Sequence changes in a nanobody directed at the thioesterase YigI

The target is the medium/long-chain acyl-CoA thioesterase YigI from unclassified Planctomycetota, possibly a single domain of it: MSPDPAPLSSFNQHLGFEVEDREDGTSLVRLPEGHNLRNELGVVHGGVAMALLDSAMGRTAVRSLEPGARAATVQFSVQFLAPAEGRLTASARVARAGRSIAFMEGECIRDDGVVVARAHGTWAVRRPESA

The starting nanobody, numbered sequentially along its chain, is: QVQLVESGGGLVQAGGSLRLSCAASGRISKESDMGWFRQAPGKEREFVAVVALSTDSPDYAHSVKGRFTISRDNAKNTVYLQMNSLKPEDTAVYYCAVLDWQSPDSLSVYWGQGTQVTVSS

The predicted pose of the binder on its target:
Amino acid sequence: MSPDPAPLSSFNQHLGFEVEDREDGTSLVRLPEGHNLRNELGVVHGGVAMALLDSAMGRTAVRSLEPGARAATVQFSVQFLAPAEGRLTASARVARAGRSIAFMEGECIRDDGVVVARAHGTWAVRRPESA
Amino acid sequence: QVQLVESGGGLVQAGGSLRLSCAASGRISKESDMGWFRQAPGKEREFVAVVALSTDSPDYAHSVKGRFTISRDNAKNTVYLQMNSLKPEDTAVYYCAVLDWQSPDSLSVYWGQGTQVTVSS
């Protein structure tokens, strides 16, 4: 019997995000093709890319830690590099983890391989007390 | 409602030292961390150092490790940043921060107003 995957927040579910938890401990967060979050010019709002990145980085941070540990965003910066079109996939990696801080990096990419946005930032870590 | 007051900034020559302090008022959980971020003109705010209040365990940004030391008063509401071997690249506004875990699922971040550190060549 497999454990259920951790749920997305209600905000992420409202946006229609989909999650893939990979065996290497990272998570992808996607905005699927056809989801209507586009402005009047057909471009996905920049805030959507930010939400994808925050979710991928946060989920990857938590999955990199021991069971029962928590992580929460302190700050991250985003560079918007190309128009957000079609299906978007955010991925993340742990650049470095300390006891109380994890440094995360992320990219949001279109299906054609173009990087729409890049992010990096700091997550606070709360570890469970030792048994 | 945590209020943070930084002090100790100033002008120093490269290779010199400064000691920053941050006094916190208000209630801070024992599960919280206190520390320092910095922001140079035209750059993003970046992590410098933090100490976990429950364990006194520090974490440092790679760029300052070995040169900066974070510590705290036994009273537990004041943290210090000893900055040695200062370089012009350390020039920034230094912000005290409290990373306050109000519950396992809830983090509040409190920032001070900042103190200027200027390292001249």

All structures and binding effects described here come from computation, not from measurement.

The first design makes D59→P + L107→F in the starting nanobody, the initial template. In CDR2, D59 hydrogen-bonds to the backbone of target R99 and S100, while L107 in CDR3 rests on target A72 and A124. Predicted binding is about unchanged, and the template stays. F107 covers the same alanines, whereas P59 only grazes target S100 and I101. Either the lost hydrogen bonds matter little or the larger ring compensates.

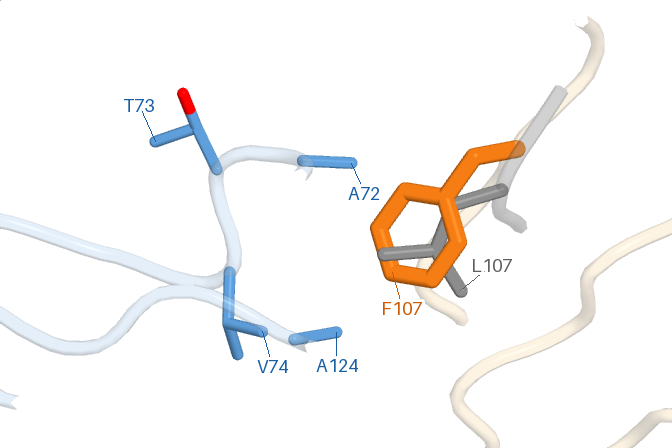
L107→F beside target A72, T73, V74 and A124, with the old side chain in gray, the new one in orange and target residues in blue. In every panel, a dashed line is a polar contact in that particular model; the description keeps to bonds found in a majority of the models.

D59→T + L107→I alters the same loop-binding aspartate and alanine-covering leucine. This design is predicted to bind more weakly and is dropped. T59 keeps a backbone hydrogen bond to target S100, and I107 shifts to target A72, T73 and V74. Uncovering target A124 may contribute, but the two changes cannot be separated.

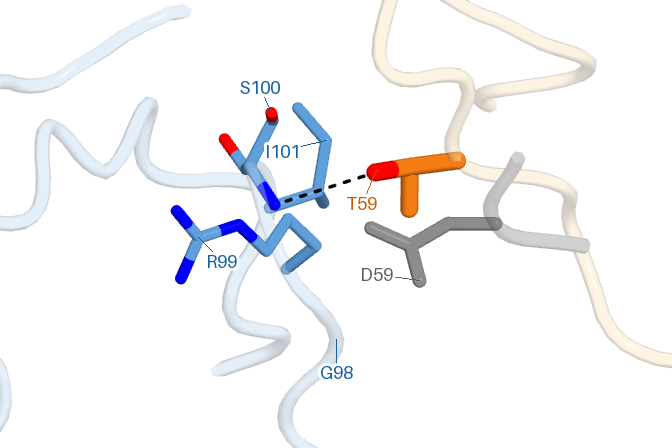
D59→T beside target G98, R99, S100 and I101.

S57→T enlarges a CDR2 serine that just reaches target R99. Binding is predicted to stay much the same, so the change is not kept. Threonine lies more fully against the arginine, but its extra methyl group apparently gains little there.

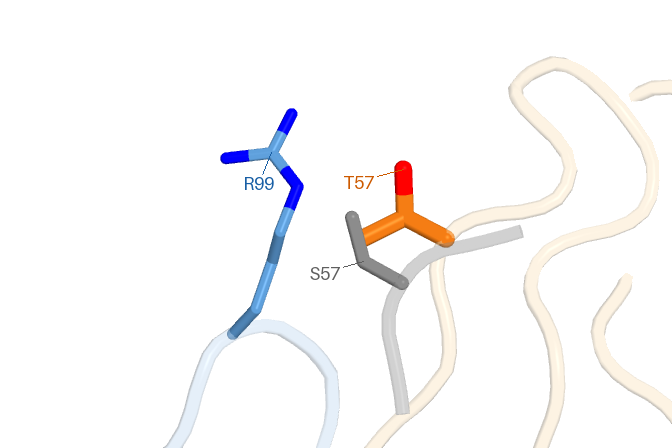
S57→T beside target R99.

L99→V + D105→A changes two CDR3 residues, a leucine lying on target V74 and an aspartate in a salt bridge with target R70. The design is predicted to bind more weakly and is set aside. V99 meets target A124 instead, A105 has no stable partner, and binder E31 leaves target R126. Losing either the charge pair or the valine contact could explain the result.

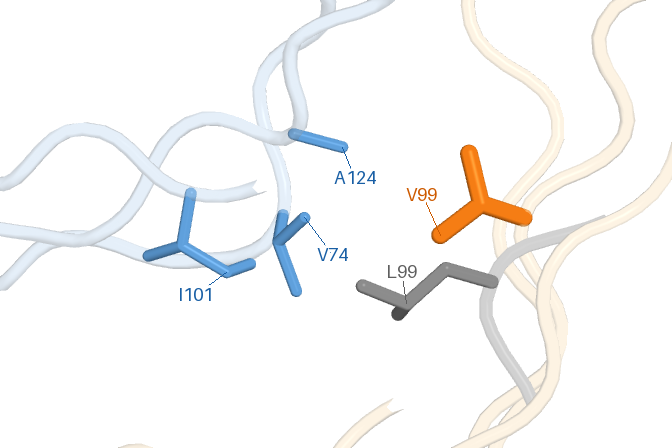
L99→V beside target V74, I101 and A124.

E31→W replaces a CDR1 glutamate that lies against target R126 and near the like charge of target E129. The design is predicted to bind more tightly and becomes the template. W31 still contacts R126, binder P104 joins it there, and binder D33 gains a hydrogen bond to target S100. The change probably relieves charge repulsion while giving the arginine a broad aromatic surface.

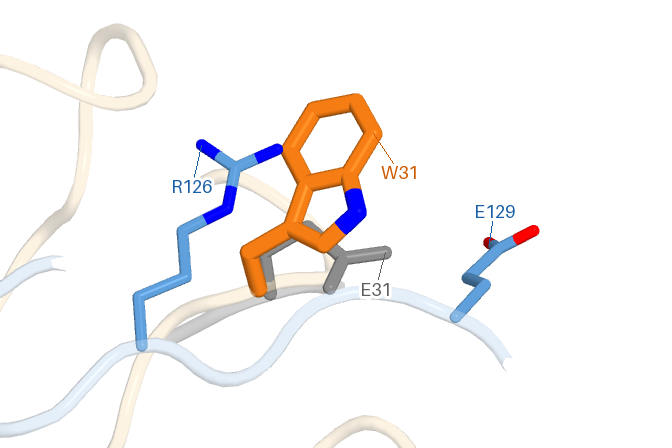
E31→W beside target R126 and E129.

S57→T is now made in the new template, where the serine again only brushes target R99. Predicted binding hardly moves, and serine is retained. T57 makes closer contact with R99, while binder V50 loses target I101. The extra contact thus brings no net benefit in either background.

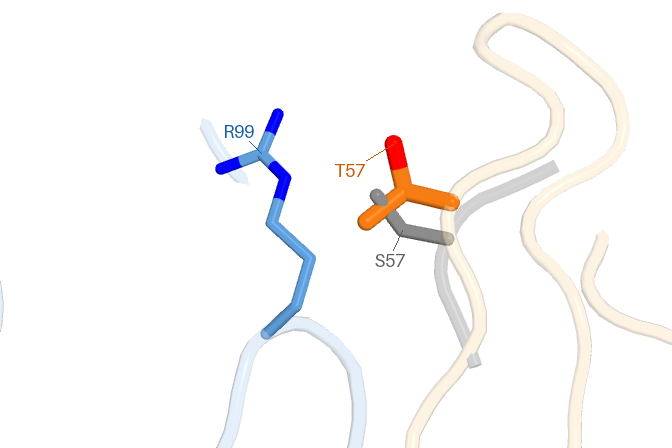
S57→T in the W31 template, beside target R99.

W31→G + D59→Y removes the ring on target R126 and the aspartate that bonds to the backbone of target R99, S100 and I101. Weaker binding is predicted, and neither change is kept. G31 makes no lasting contact, and binder D33 loses its bond to target S100. Y59 hydrogen-bonds to target R96 and the G98 backbone and covers I101 and F103, but these gains seem not to offset the losses.

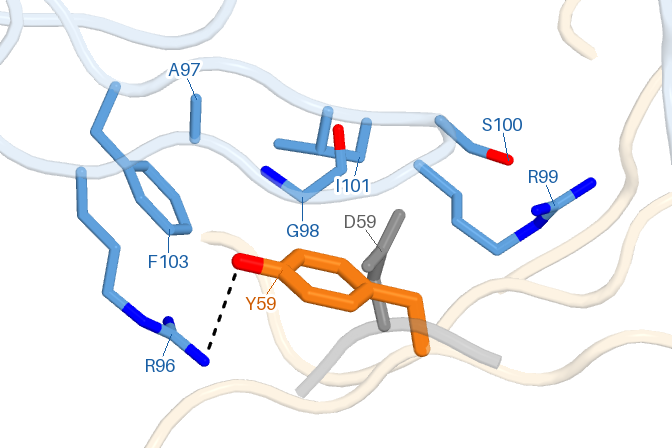
D59→Y beside target R96 through I101 and F103.

S57→T + L99→I changes the serine near target R99 and the leucine on target V74. The design is predicted to bind much more weakly and is discarded. Both new residues contact the same partners, but binder D33 loses target S100, and binder S103 and P104 lose target R126. Since S57→T alone is neutral, I99 is the likely cause, perhaps because its branch near the backbone displaces CDR3.

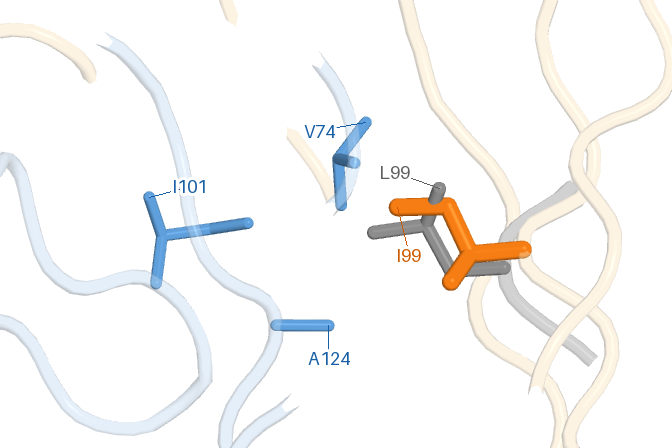
L99→I beside target V74, I101 and A124.

V50→H + L107→Q puts polar residues in place of a CDR2 valine on target I101 and the leucine on target A72 and A124. The design is predicted to bind far more weakly, and the template stands. No reliable binding arrangement emerges, so new contacts cannot be assigned. Larger polar groups may fit these nonpolar surfaces poorly.

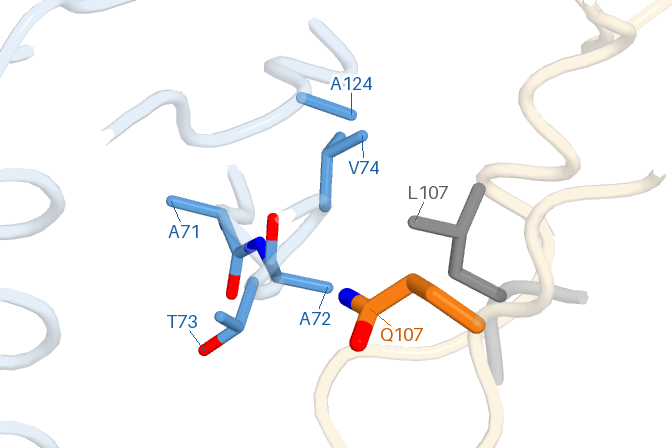
L107→Q, overlaid on the template's pose, beside target A71 through V74 and A124.

A52→M lengthens a CDR2 residue that makes only slight contact with target S100. This design is predicted to bind more weakly and is not retained. M52 lies against target R99 and S100, and the bond from binder D33 to S100 disappears. A long nonpolar side chain probably crowds this polar loop.

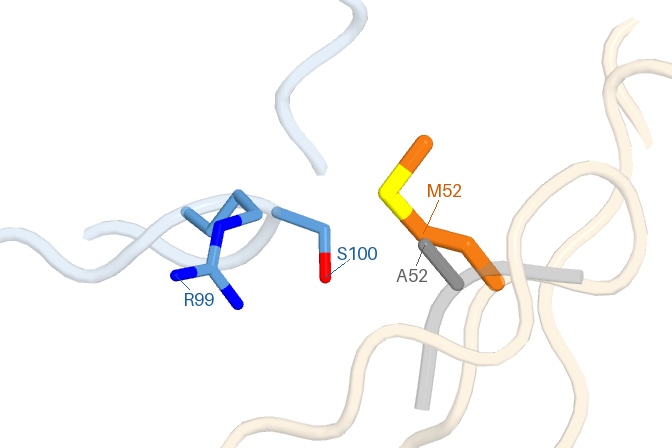
A52→M beside target R99 and S100.

D59→W + P104→Q replaces the aspartate on the backbone of target R99 through I101 and the CDR3 proline on target R126. Binding is predicted to be much weaker, and the template is unchanged. W59 spreads over target R96, A97, G98, I101 and F103 without hydrogen bonds. Q104 only skims target R70 and R126, and binder V50 loses I101. Lost polar contacts and a more flexible CDR3 may both contribute.

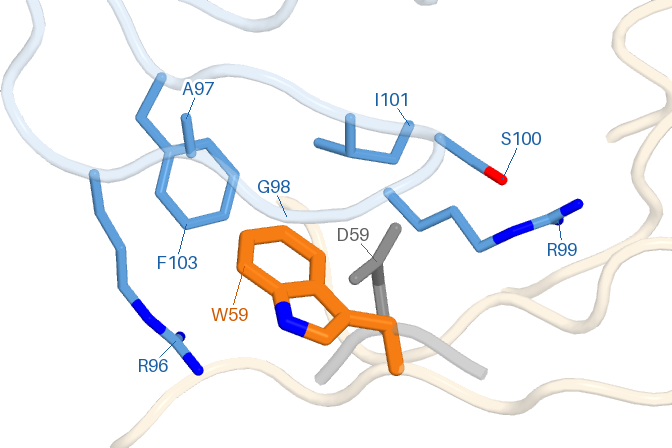
D59→W beside target R96 through I101 and F103.

D59→G + L99→Y strips the side chain from the same loop-binding aspartate and enlarges the leucine on target V74. The design is predicted to bind far more weakly and is dropped. Its position on the target is uncertain. Tyrosine may be too bulky beside V74, although glycine could also loosen CDR2.

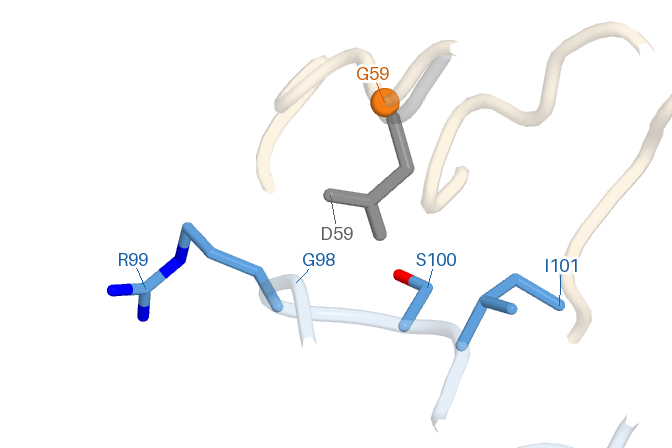
D59→G, overlaid on the template's pose, beside target G98 through I101.

D59→I + V109→D makes the loop-binding aspartate nonpolar and gives a charge to a CDR3 valine on target V74. Much weaker binding is predicted, so neither change carries forward. The complex has no dependable geometry. Burying a carboxylate against a valine would be costly, but that effect is not isolated.

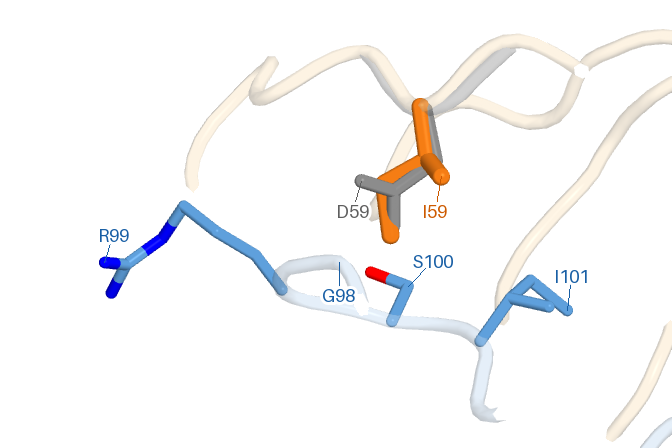
D59→I, overlaid on the template's pose, beside target G98 through I101.

D59→T + S103→R + D105→I changes that aspartate, a CDR3 serine whose backbone bonds to target R126, and the salt-bridge partner of target R70. The design is predicted to bind much more weakly and is set aside. No well-defined complex results. Replacing a negative charge and adding a positive one near two target arginines is a plausible cause.

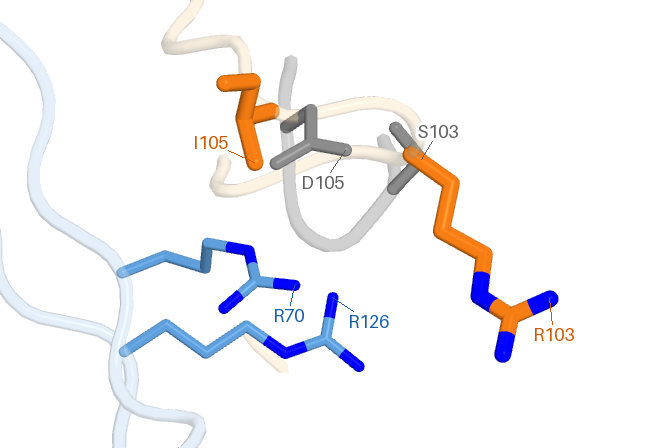
D105→I and S103→R, overlaid on the template's pose, beside target R70 and R126.

V50→S + A52→N + S54→R changes three CDR2 residues. V50 rests on target I101, A52 grazes target S100, and S54 has no consistent partner. The design is predicted to bind more tightly and becomes the template. N52 hydrogen-bonds to S100, S50 largely withdraws from I101, and R54 just reaches target R127, P128 and E129. Binder D59 now lies against I101, and framework F37 gains target Q75. A better polar match to the target's loops is likely, though no single change can be credited.

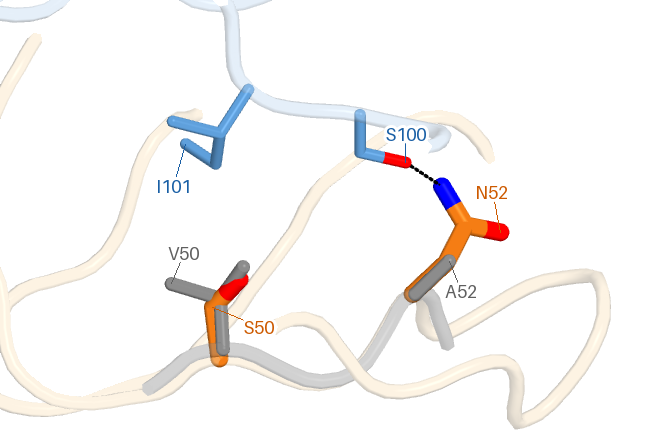
V50→S and A52→N beside target S100 and I101.

D33→E + D59→V lengthens the CDR1 aspartate bonded to target S100 and replaces the one bonded to the backbone of target R99 and S100. Predicted binding is essentially the same, and the template stays. E33 keeps its hydrogen bond, V59 lies on target I101 and F103, and binder H62 meets target R96. Nonpolar contact can apparently stand in for the backbone bonds in this setting.

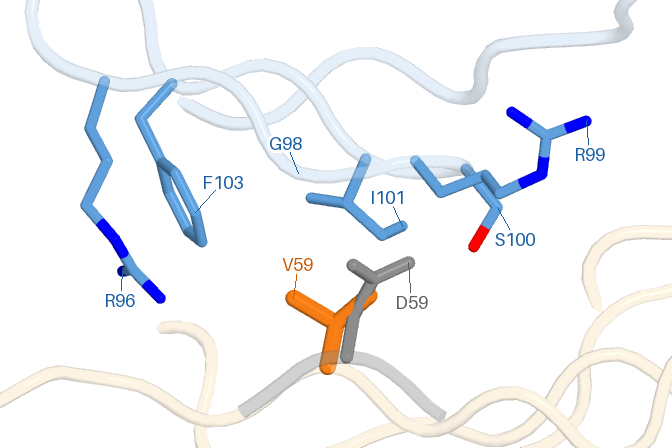
D59→V beside target R96, G98 through I101 and F103.

K30→P + N52→T + L99→M changes a CDR1 lysine just within reach of target E129, the asparagine bonded to target S100, and the leucine on target V74 and A124. The design is predicted to bind more weakly and is not kept. T52 preserves the hydrogen bond and binder D59 gains one to S100, but P30 loses its contact and M99 no longer touches A124. The lost charge or a poorer nonpolar fit may be responsible.

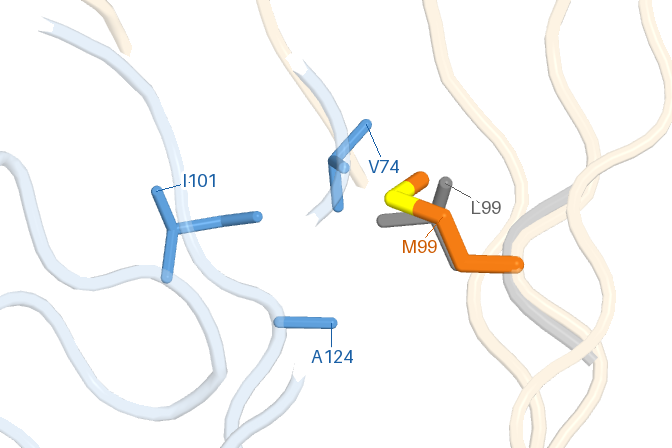
L99→M beside target V74, I101 and A124.

D33→I + P58→T replaces the aspartate bonded to target S100 and a CDR2 proline with no regular target contact. The design is predicted to bind more tightly and becomes the template. I33 lies against S100, and T58 lightly touches target R99. Binder R54 and D59 gain hydrogen bonds to the backbone of target R127 and I101, respectively. The D33 bond is therefore dispensable here, and burying less charge or letting CDR2 settle may explain the gain.

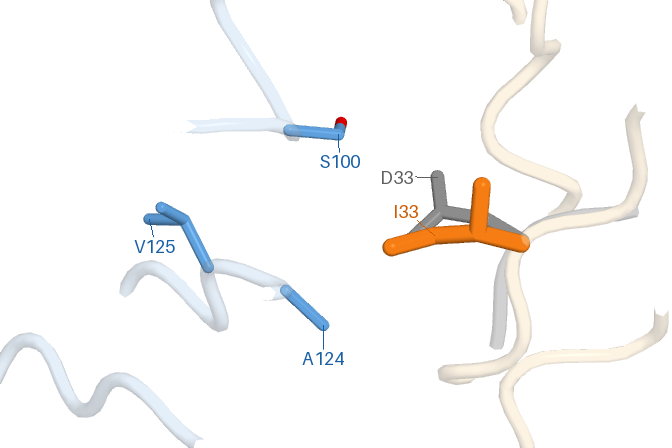
D33→I beside target S100, A124 and V125.

The best design carries E31→W + D33→I + V50→S + A52→N + S54→R + P58→T. Its interface is modelled with confidence, and it is predicted to bind much more tightly than the starting nanobody.

Its sequence is: QVQLVESGGGLVQAGGSLRLSCAASGRISKWSIMGWFRQAPGKEREFVASVNLRTDSTDYAHSVKGRFTISRDNAKNTVYLQMNSLKPEDTAVYYCAVLDWQSPDSLSVYWGQGTQVTVSS

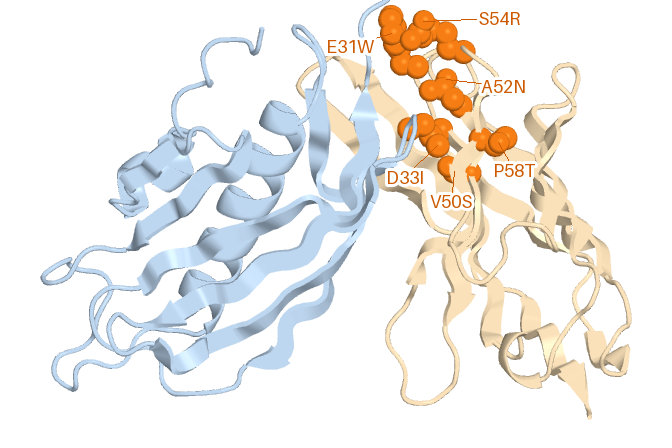
The final complex, with the target in pale blue, the binder in pale orange and side chains that differ from the start as orange spheres.

The predictions favor nonpolar cover for the target's strands. Binder F37, L99, V109 and W111 surround target V74, L107 covers target A72 and A124, and F47 lies on target I101, F103 and T122. Binder W101 spans target R70 through A72 and A124 through R126, while E44 hydrogen-bonds to target S77 and H120. Of these binder positions, only 99, 107 and 109 are varied, always alongside other changes. Leucine is preferred at 99, and designs with a polar residue at 107 or 109 fare poorly.

At the charged edge, the predictions favor an aromatic ring rather than glutamate at binder position 31, joined by P104 on target R126. Binder D105 pairs with target R70, and K30 with target E129. Around the target loop from G98 to I101, the favored combination is nonpolar I33 with compact polar residues at binder positions 50, 52, 58 and 59, while R54 reaches the backbone of target R127. Aspartate at 59 is replaceable in some combinations, but no design that replaces it improves predicted binding. A long nonpolar residue at 52 and the loss of negative charge near target R70 are best avoided, and added contact alone does not ensure tighter predicted binding.